Interviewer: The target is a HicA family toxin from a type II toxin-antitoxin system.

Target sequence: MKPPLLSGNEIIHAFLRAGYIKVGQRGSHVKLFLPAEQITLVVPNHREVDRWTLKGILKDAGIPVEKFIQLLK

Starting nanobody: QVQLVESGGGLVQAGGSLRLSCAASGRTSSIPYMGWFRQAPGKEREFVAAIRWESGNTYYADSVKGRFTISRDNAKNTVYLQMNSLKPEDTAVYYCAATAIDYDNGRPHYVQYWGQGTQVTVSS

Designer: All structures here are computer models, and the effects on binding are predicted from them rather than measured.

Interviewer: Numbering sequentially along each chain, what does Ala97 to Val do in the binder's CDR3?

Designer: It is predicted to boost binding. Alanine only grazes the target's Ile21, whereas valine packs against it, so the two added methyl groups probably fill a hydrophobic gap. This candidate becomes the running best.

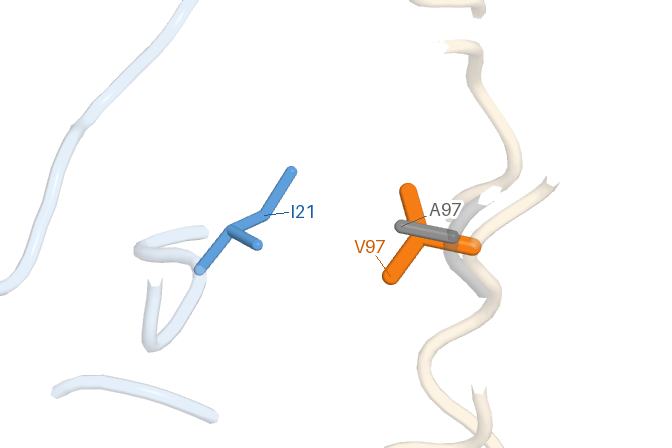
Binder Ala97 to Val beside target Ile21, with the old side chain gray, the new one orange and the target blue. Only one of the repeated predictions is pictured each time, with dashes for its possible hydrogen bonds; the text follows the consensus of the predictions, so the two can differ.

Interviewer: What about Thr99 to Leu, also in CDR3?

Designer: That candidate is expected to be a much weaker binder. Threonine lightly brushes the target's Leu16 and Tyr20. Leucine rests against target Gly19 instead, while the binder's Tyr110 loses its backbone hydrogen bond and packing with target His13. The extra bulk may displace the loop, and Thr99 stays.

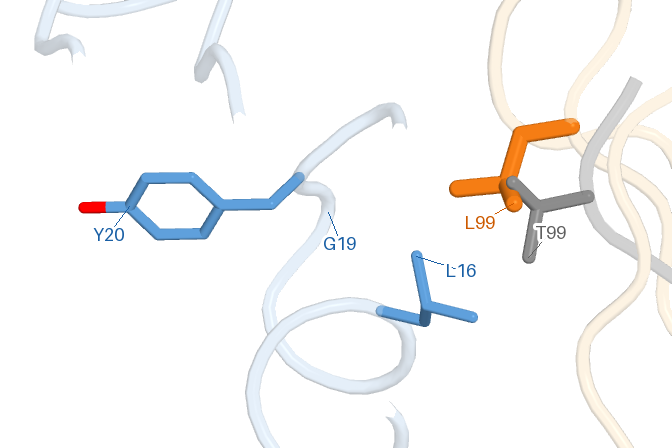
Binder Thr99 to Leu, with target Leu16, Gly19 and Tyr20.

Interviewer: And Tyr33 to Ser in CDR1?

Designer: It is predicted to be strongly deleterious. Tyrosine lies against the target's Gly19, and with serine no reliable bound arrangement emerges. Serine may be too short to reach this surface, though there are no new contacts to judge by.

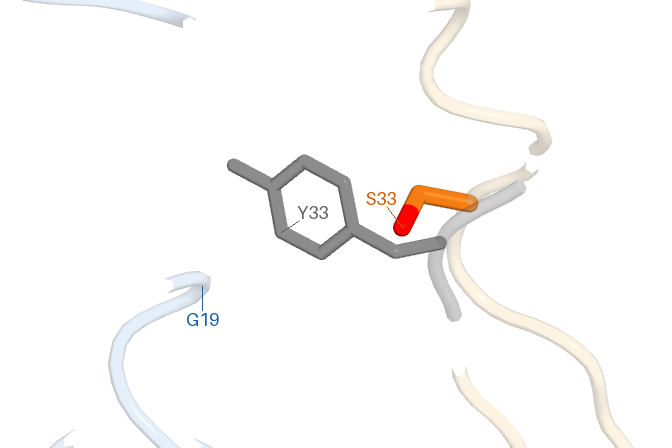
Binder Tyr33 to Ser, with target Gly19.

Interviewer: How does Tyr33 to Leu fare?

Designer: This candidate is expected to be a stronger binder. The contact moves from the target's Gly19 to its Ile21, whose branched hydrocarbon side chain plausibly makes a good partner for leucine. Leu33 joins Val97 in the running best.

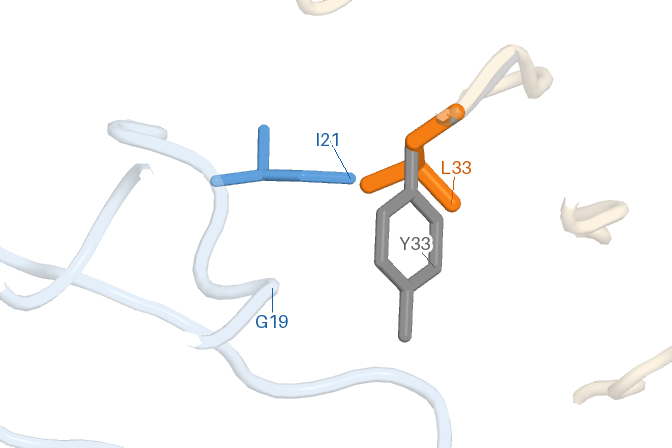
Binder Tyr33 to Leu, with target Gly19 and Ile21.

Interviewer: What happens with Leu33 to Gln?

Designer: The substitution is predicted to be neutral. Packing against the target's Ile21 gives way to a hydrogen bond with the backbone of its Gly19, and one interaction seems to compensate for the other. Leu33 is kept.

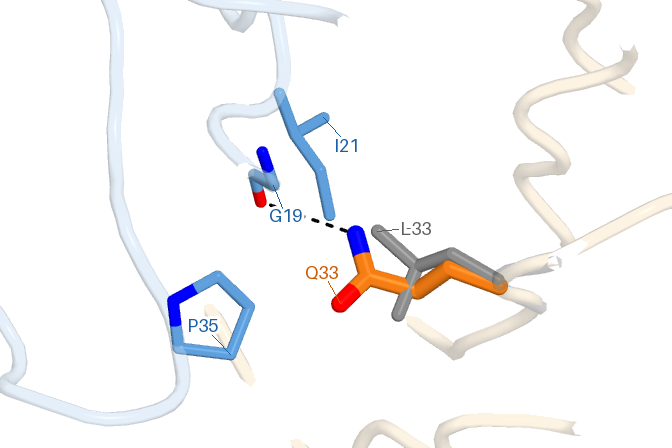
Binder Leu33 to Gln, with target Gly19, Ile21 and Pro35.

Interviewer: Back in CDR3, what about Val97 to Ile?

Designer: It is predicted to diminish binding. Both side chains meet the target's Ile21, but with isoleucine, the binder's framework residue Trp114 loses its own contact there. The additional carbon may crowd out that neighbour, so Val97 remains.

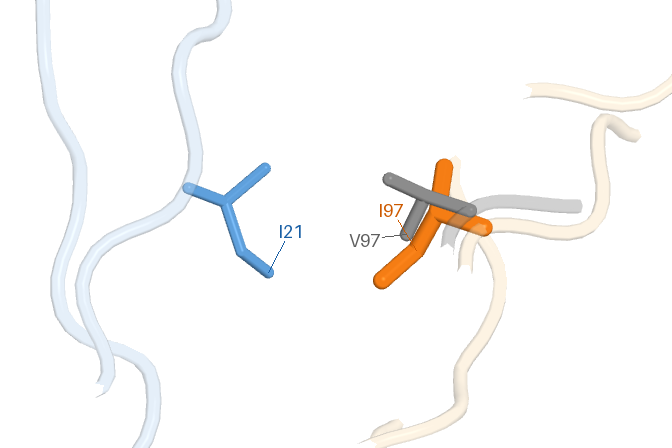
Binder Val97 to Ile, with target Ile21.

Interviewer: And Pro108 to Ala in the same loop?

Designer: Predicted binding is about the same. Proline only skims the target's His13, Arg17 and Lys73, and alanine skims His13 alone. Such marginal contacts apparently contribute little. The running best keeps proline.

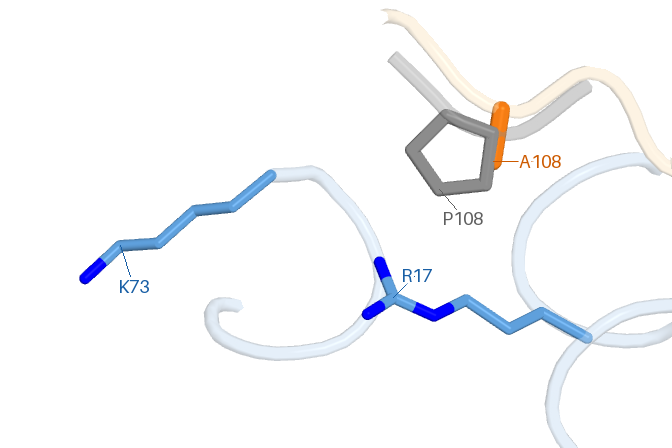
Binder Pro108 to Ala, with target Arg17 and Lys73.

Interviewer: What does Arg52 to Tyr do in CDR2?

Designer: It is predicted to be neutral. Arginine hardly reaches the target's Gly19, while tyrosine packs against it and hydrogen bonds to its backbone. The contacts do not explain why this brings no gain. Arg52 stays.

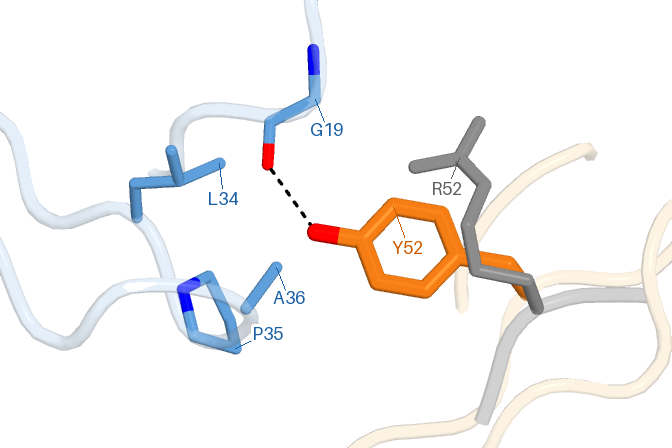
Binder Arg52 to Tyr, with target Gly19, Leu34, Pro35 and Ala36.

Interviewer: How about Tyr59 to Pro, also in CDR2?

Designer: The candidate is expected to bind about as well as the running best. Proline sits against the target's Pro35 and Ala36 as tyrosine does, and the binder's Phe47 gains a contact with target Gln38. A compact ring seems sufficient for this target loop, but the substitution is not carried forward.

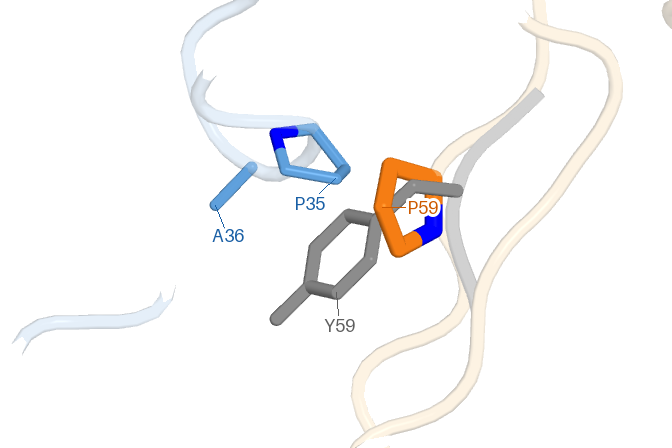
Binder Tyr59 to Pro, with target Pro35 and Ala36.

Interviewer: What follows from Tyr110 to Gly in CDR3?

Designer: It is predicted to diminish binding sharply. Tyrosine lies across His13, Leu16 and Arg17 on the target's helix. Glycine retains backbone hydrogen bonding to that histidine but has no side chain to cover the helix. New packing by the binder's Phe47 on target Gln38, and by its Pro108 on target Arg17 and Lys73, apparently cannot replace the ring.

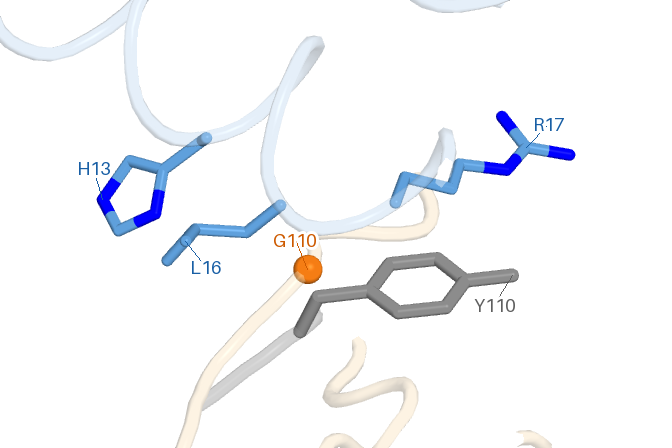
Binder Tyr110 to Gly, with target His13, Leu16 and Arg17.

Interviewer: And Tyr59 to Met in CDR2?

Designer: That is expected to give a weaker binder. Methionine touches the target's Pro35 and Ala36 just as tyrosine does, so the contacts leave the result unexplained. A flexible chain may cost more to hold in place than a ring.

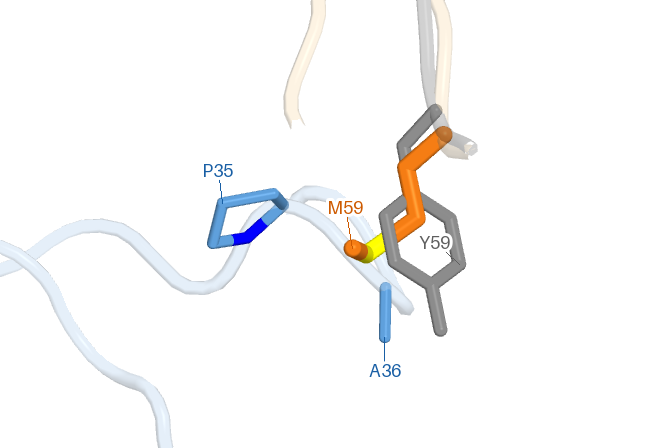
Binder Tyr59 to Met, with target Pro35 and Ala36.

Interviewer: What about Thr99 to Gln in CDR3?

Designer: It is predicted to be highly deleterious. In the running best, threonine just grazes the target's Leu16. Glutamine hydrogen bonds to the backbone of target Leu16 and Tyr20, but packing is lost between binder Tyr110 and target His13, and between binder Gln112 and target Lys22. As with leucine, a longer side chain seems to disturb more valuable contacts nearby.

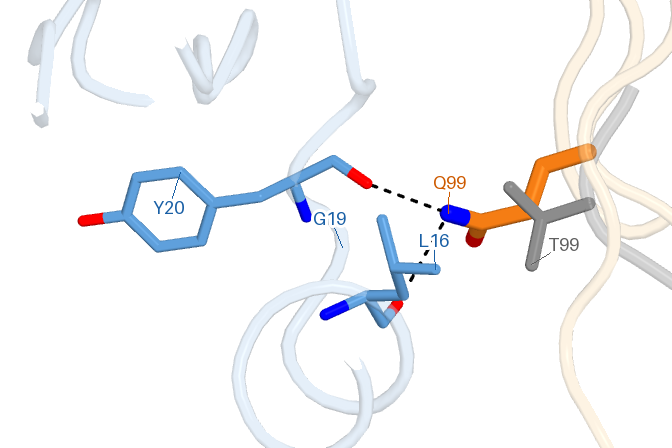
Binder Thr99 to Gln, with target Leu16, Gly19 and Tyr20.

Interviewer: How does Gln112 to Tyr fare, further along CDR3?

Designer: A far weaker binder is expected. Glutamine fits against the target's Leu16, Ile21 and Lys22 and hydrogen bonds to that lysine's backbone. The tyrosine candidate cannot be placed on the target with confidence. Perhaps a bulky ring cannot approach the strand's backbone as a slender amide does.

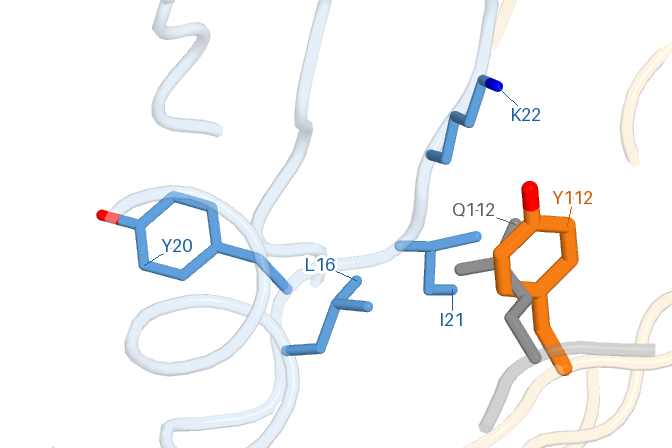
Binder Gln112 to Tyr, with target Leu16, Tyr20, Ile21 and Lys22.

Interviewer: What does Tyr110 to Phe do?

Designer: It is predicted to be neutral. Phenylalanine preserves the backbone hydrogen bond to the target's His13 and the packing across its His13, Leu16 and Arg17. This suggests that the ring does the work and the hydroxyl is dispensable. Tyr110 is retained.

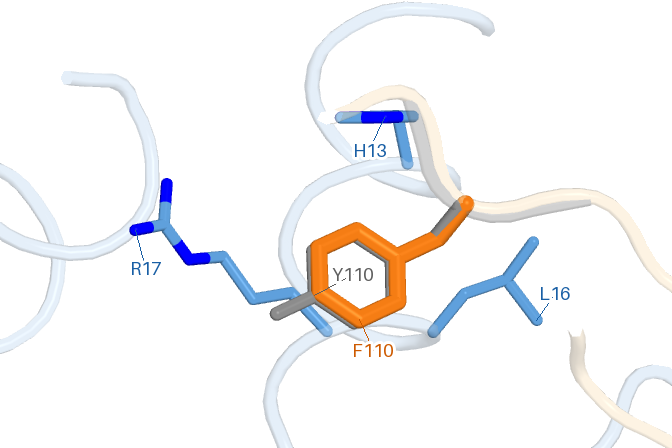
Binder Tyr110 to Phe, with target His13, Leu16 and Arg17.

Interviewer: And Tyr59 to Ile in CDR2?

Designer: This is predicted to diminish binding greatly. Contact with the target's Pro35 and Ala36 persists, but the binder's adjacent Tyr60 loses its backbone hydrogen bond to target Gln38. Isoleucine branches close to the main chain and may shift it locally.

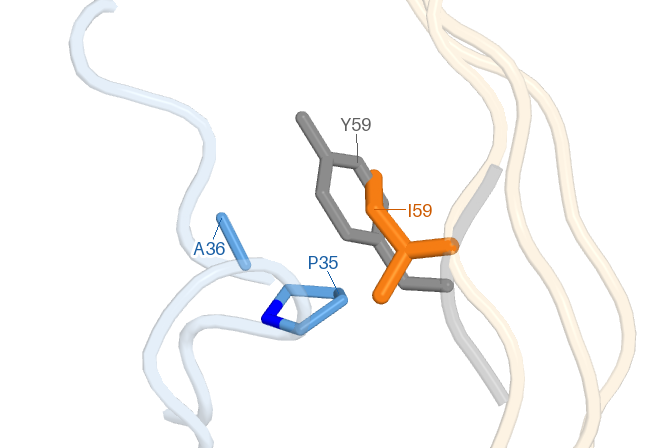
Binder Tyr59 to Ile, with target Pro35 and Ala36.

Interviewer: What about Tyr110 to Arg in CDR3?

Designer: The candidate is expected to be a much weaker binder. Where tyrosine covers the target's helix, arginine yields no dependable model of the complex. A positive charge near the target's Arg17 could be unfavourable, as could losing the aromatic ring, but both explanations are tentative.

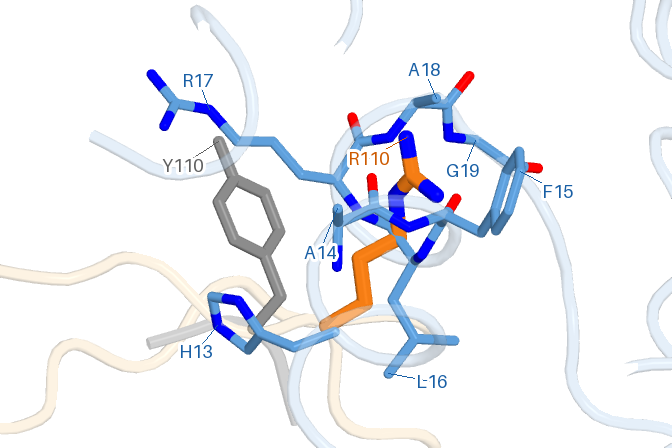
Binder Tyr110 to Arg, laid onto the earlier design's pose, with the target stretch from His13 to Gly19.

Interviewer: How does Tyr59 to Phe fare in CDR2?

Designer: It is predicted to leave binding essentially unchanged. Either ring rests on the target's Pro35 and Ala36, so the hydroxyl appears to add little against this nonpolar patch. Tyr59 stays.

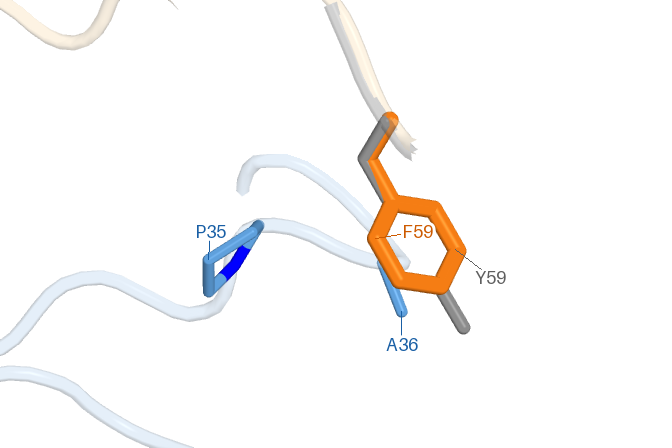
Binder Tyr59 to Phe, with target Pro35 and Ala36.

Interviewer: Which design is best overall?

Designer: It is the one carrying Ala97 to Val and Tyr33 to Leu. It is expected to be a much stronger binder than the starting nanobody, and its interface is modelled with confidence.

Final sequence: QVQLVESGGGLVQAGGSLRLSCAASGRTSSIPLMGWFRQAPGKEREFVAAIRWESGNTYYADSVKGRFTISRDNAKNTVYLQMNSLKPEDTAVYYCVATAIDYDNGRPHYVQYWGQGTQVTVSS

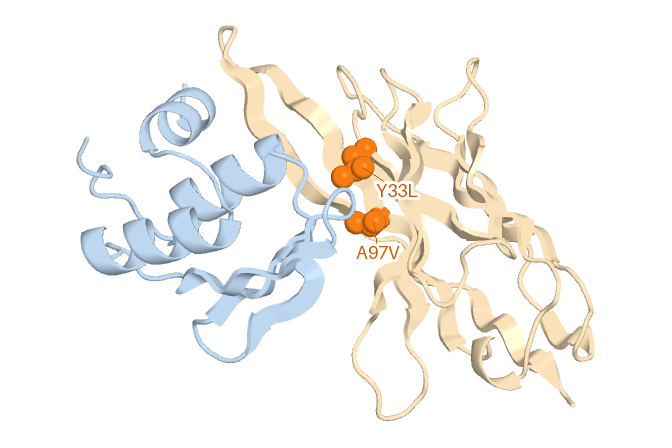
The whole final complex, with the target pale blue, the binder pale orange and its substituted Leu33 and Val97 side chains as orange spheres.

Interviewer: What does this target want from a binder?

Designer: The predictions favour closely fitted hydrophobic packing around the target's Ile21, supplied by the binder's Leu33, Phe37, Val97 and Trp114. Valine suits binder position 97 better than alanine or isoleucine, while position 33 does best with leucine or a hydrogen-bonding glutamine.

They also favour an aromatic side chain at binder position 110 to cover the target's helix, glutamine at 112 to reach the strand's backbone, and a ring at 59, whether tyrosine, phenylalanine or proline. Around these, the model retains binder Glu44 in a salt bridge with target Lys31, binder Phe47 and Ala50 against target Pro35, and the backbone hydrogen bond from binder Tyr60 to target Gln38, though no candidate varies those positions.

In the binder, the predictions argue against serine at 33, methionine or isoleucine at 59, glycine or arginine at 110, and tyrosine at 112. They also favour keeping the small Thr99, where longer side chains gain contacts at their neighbours' expense.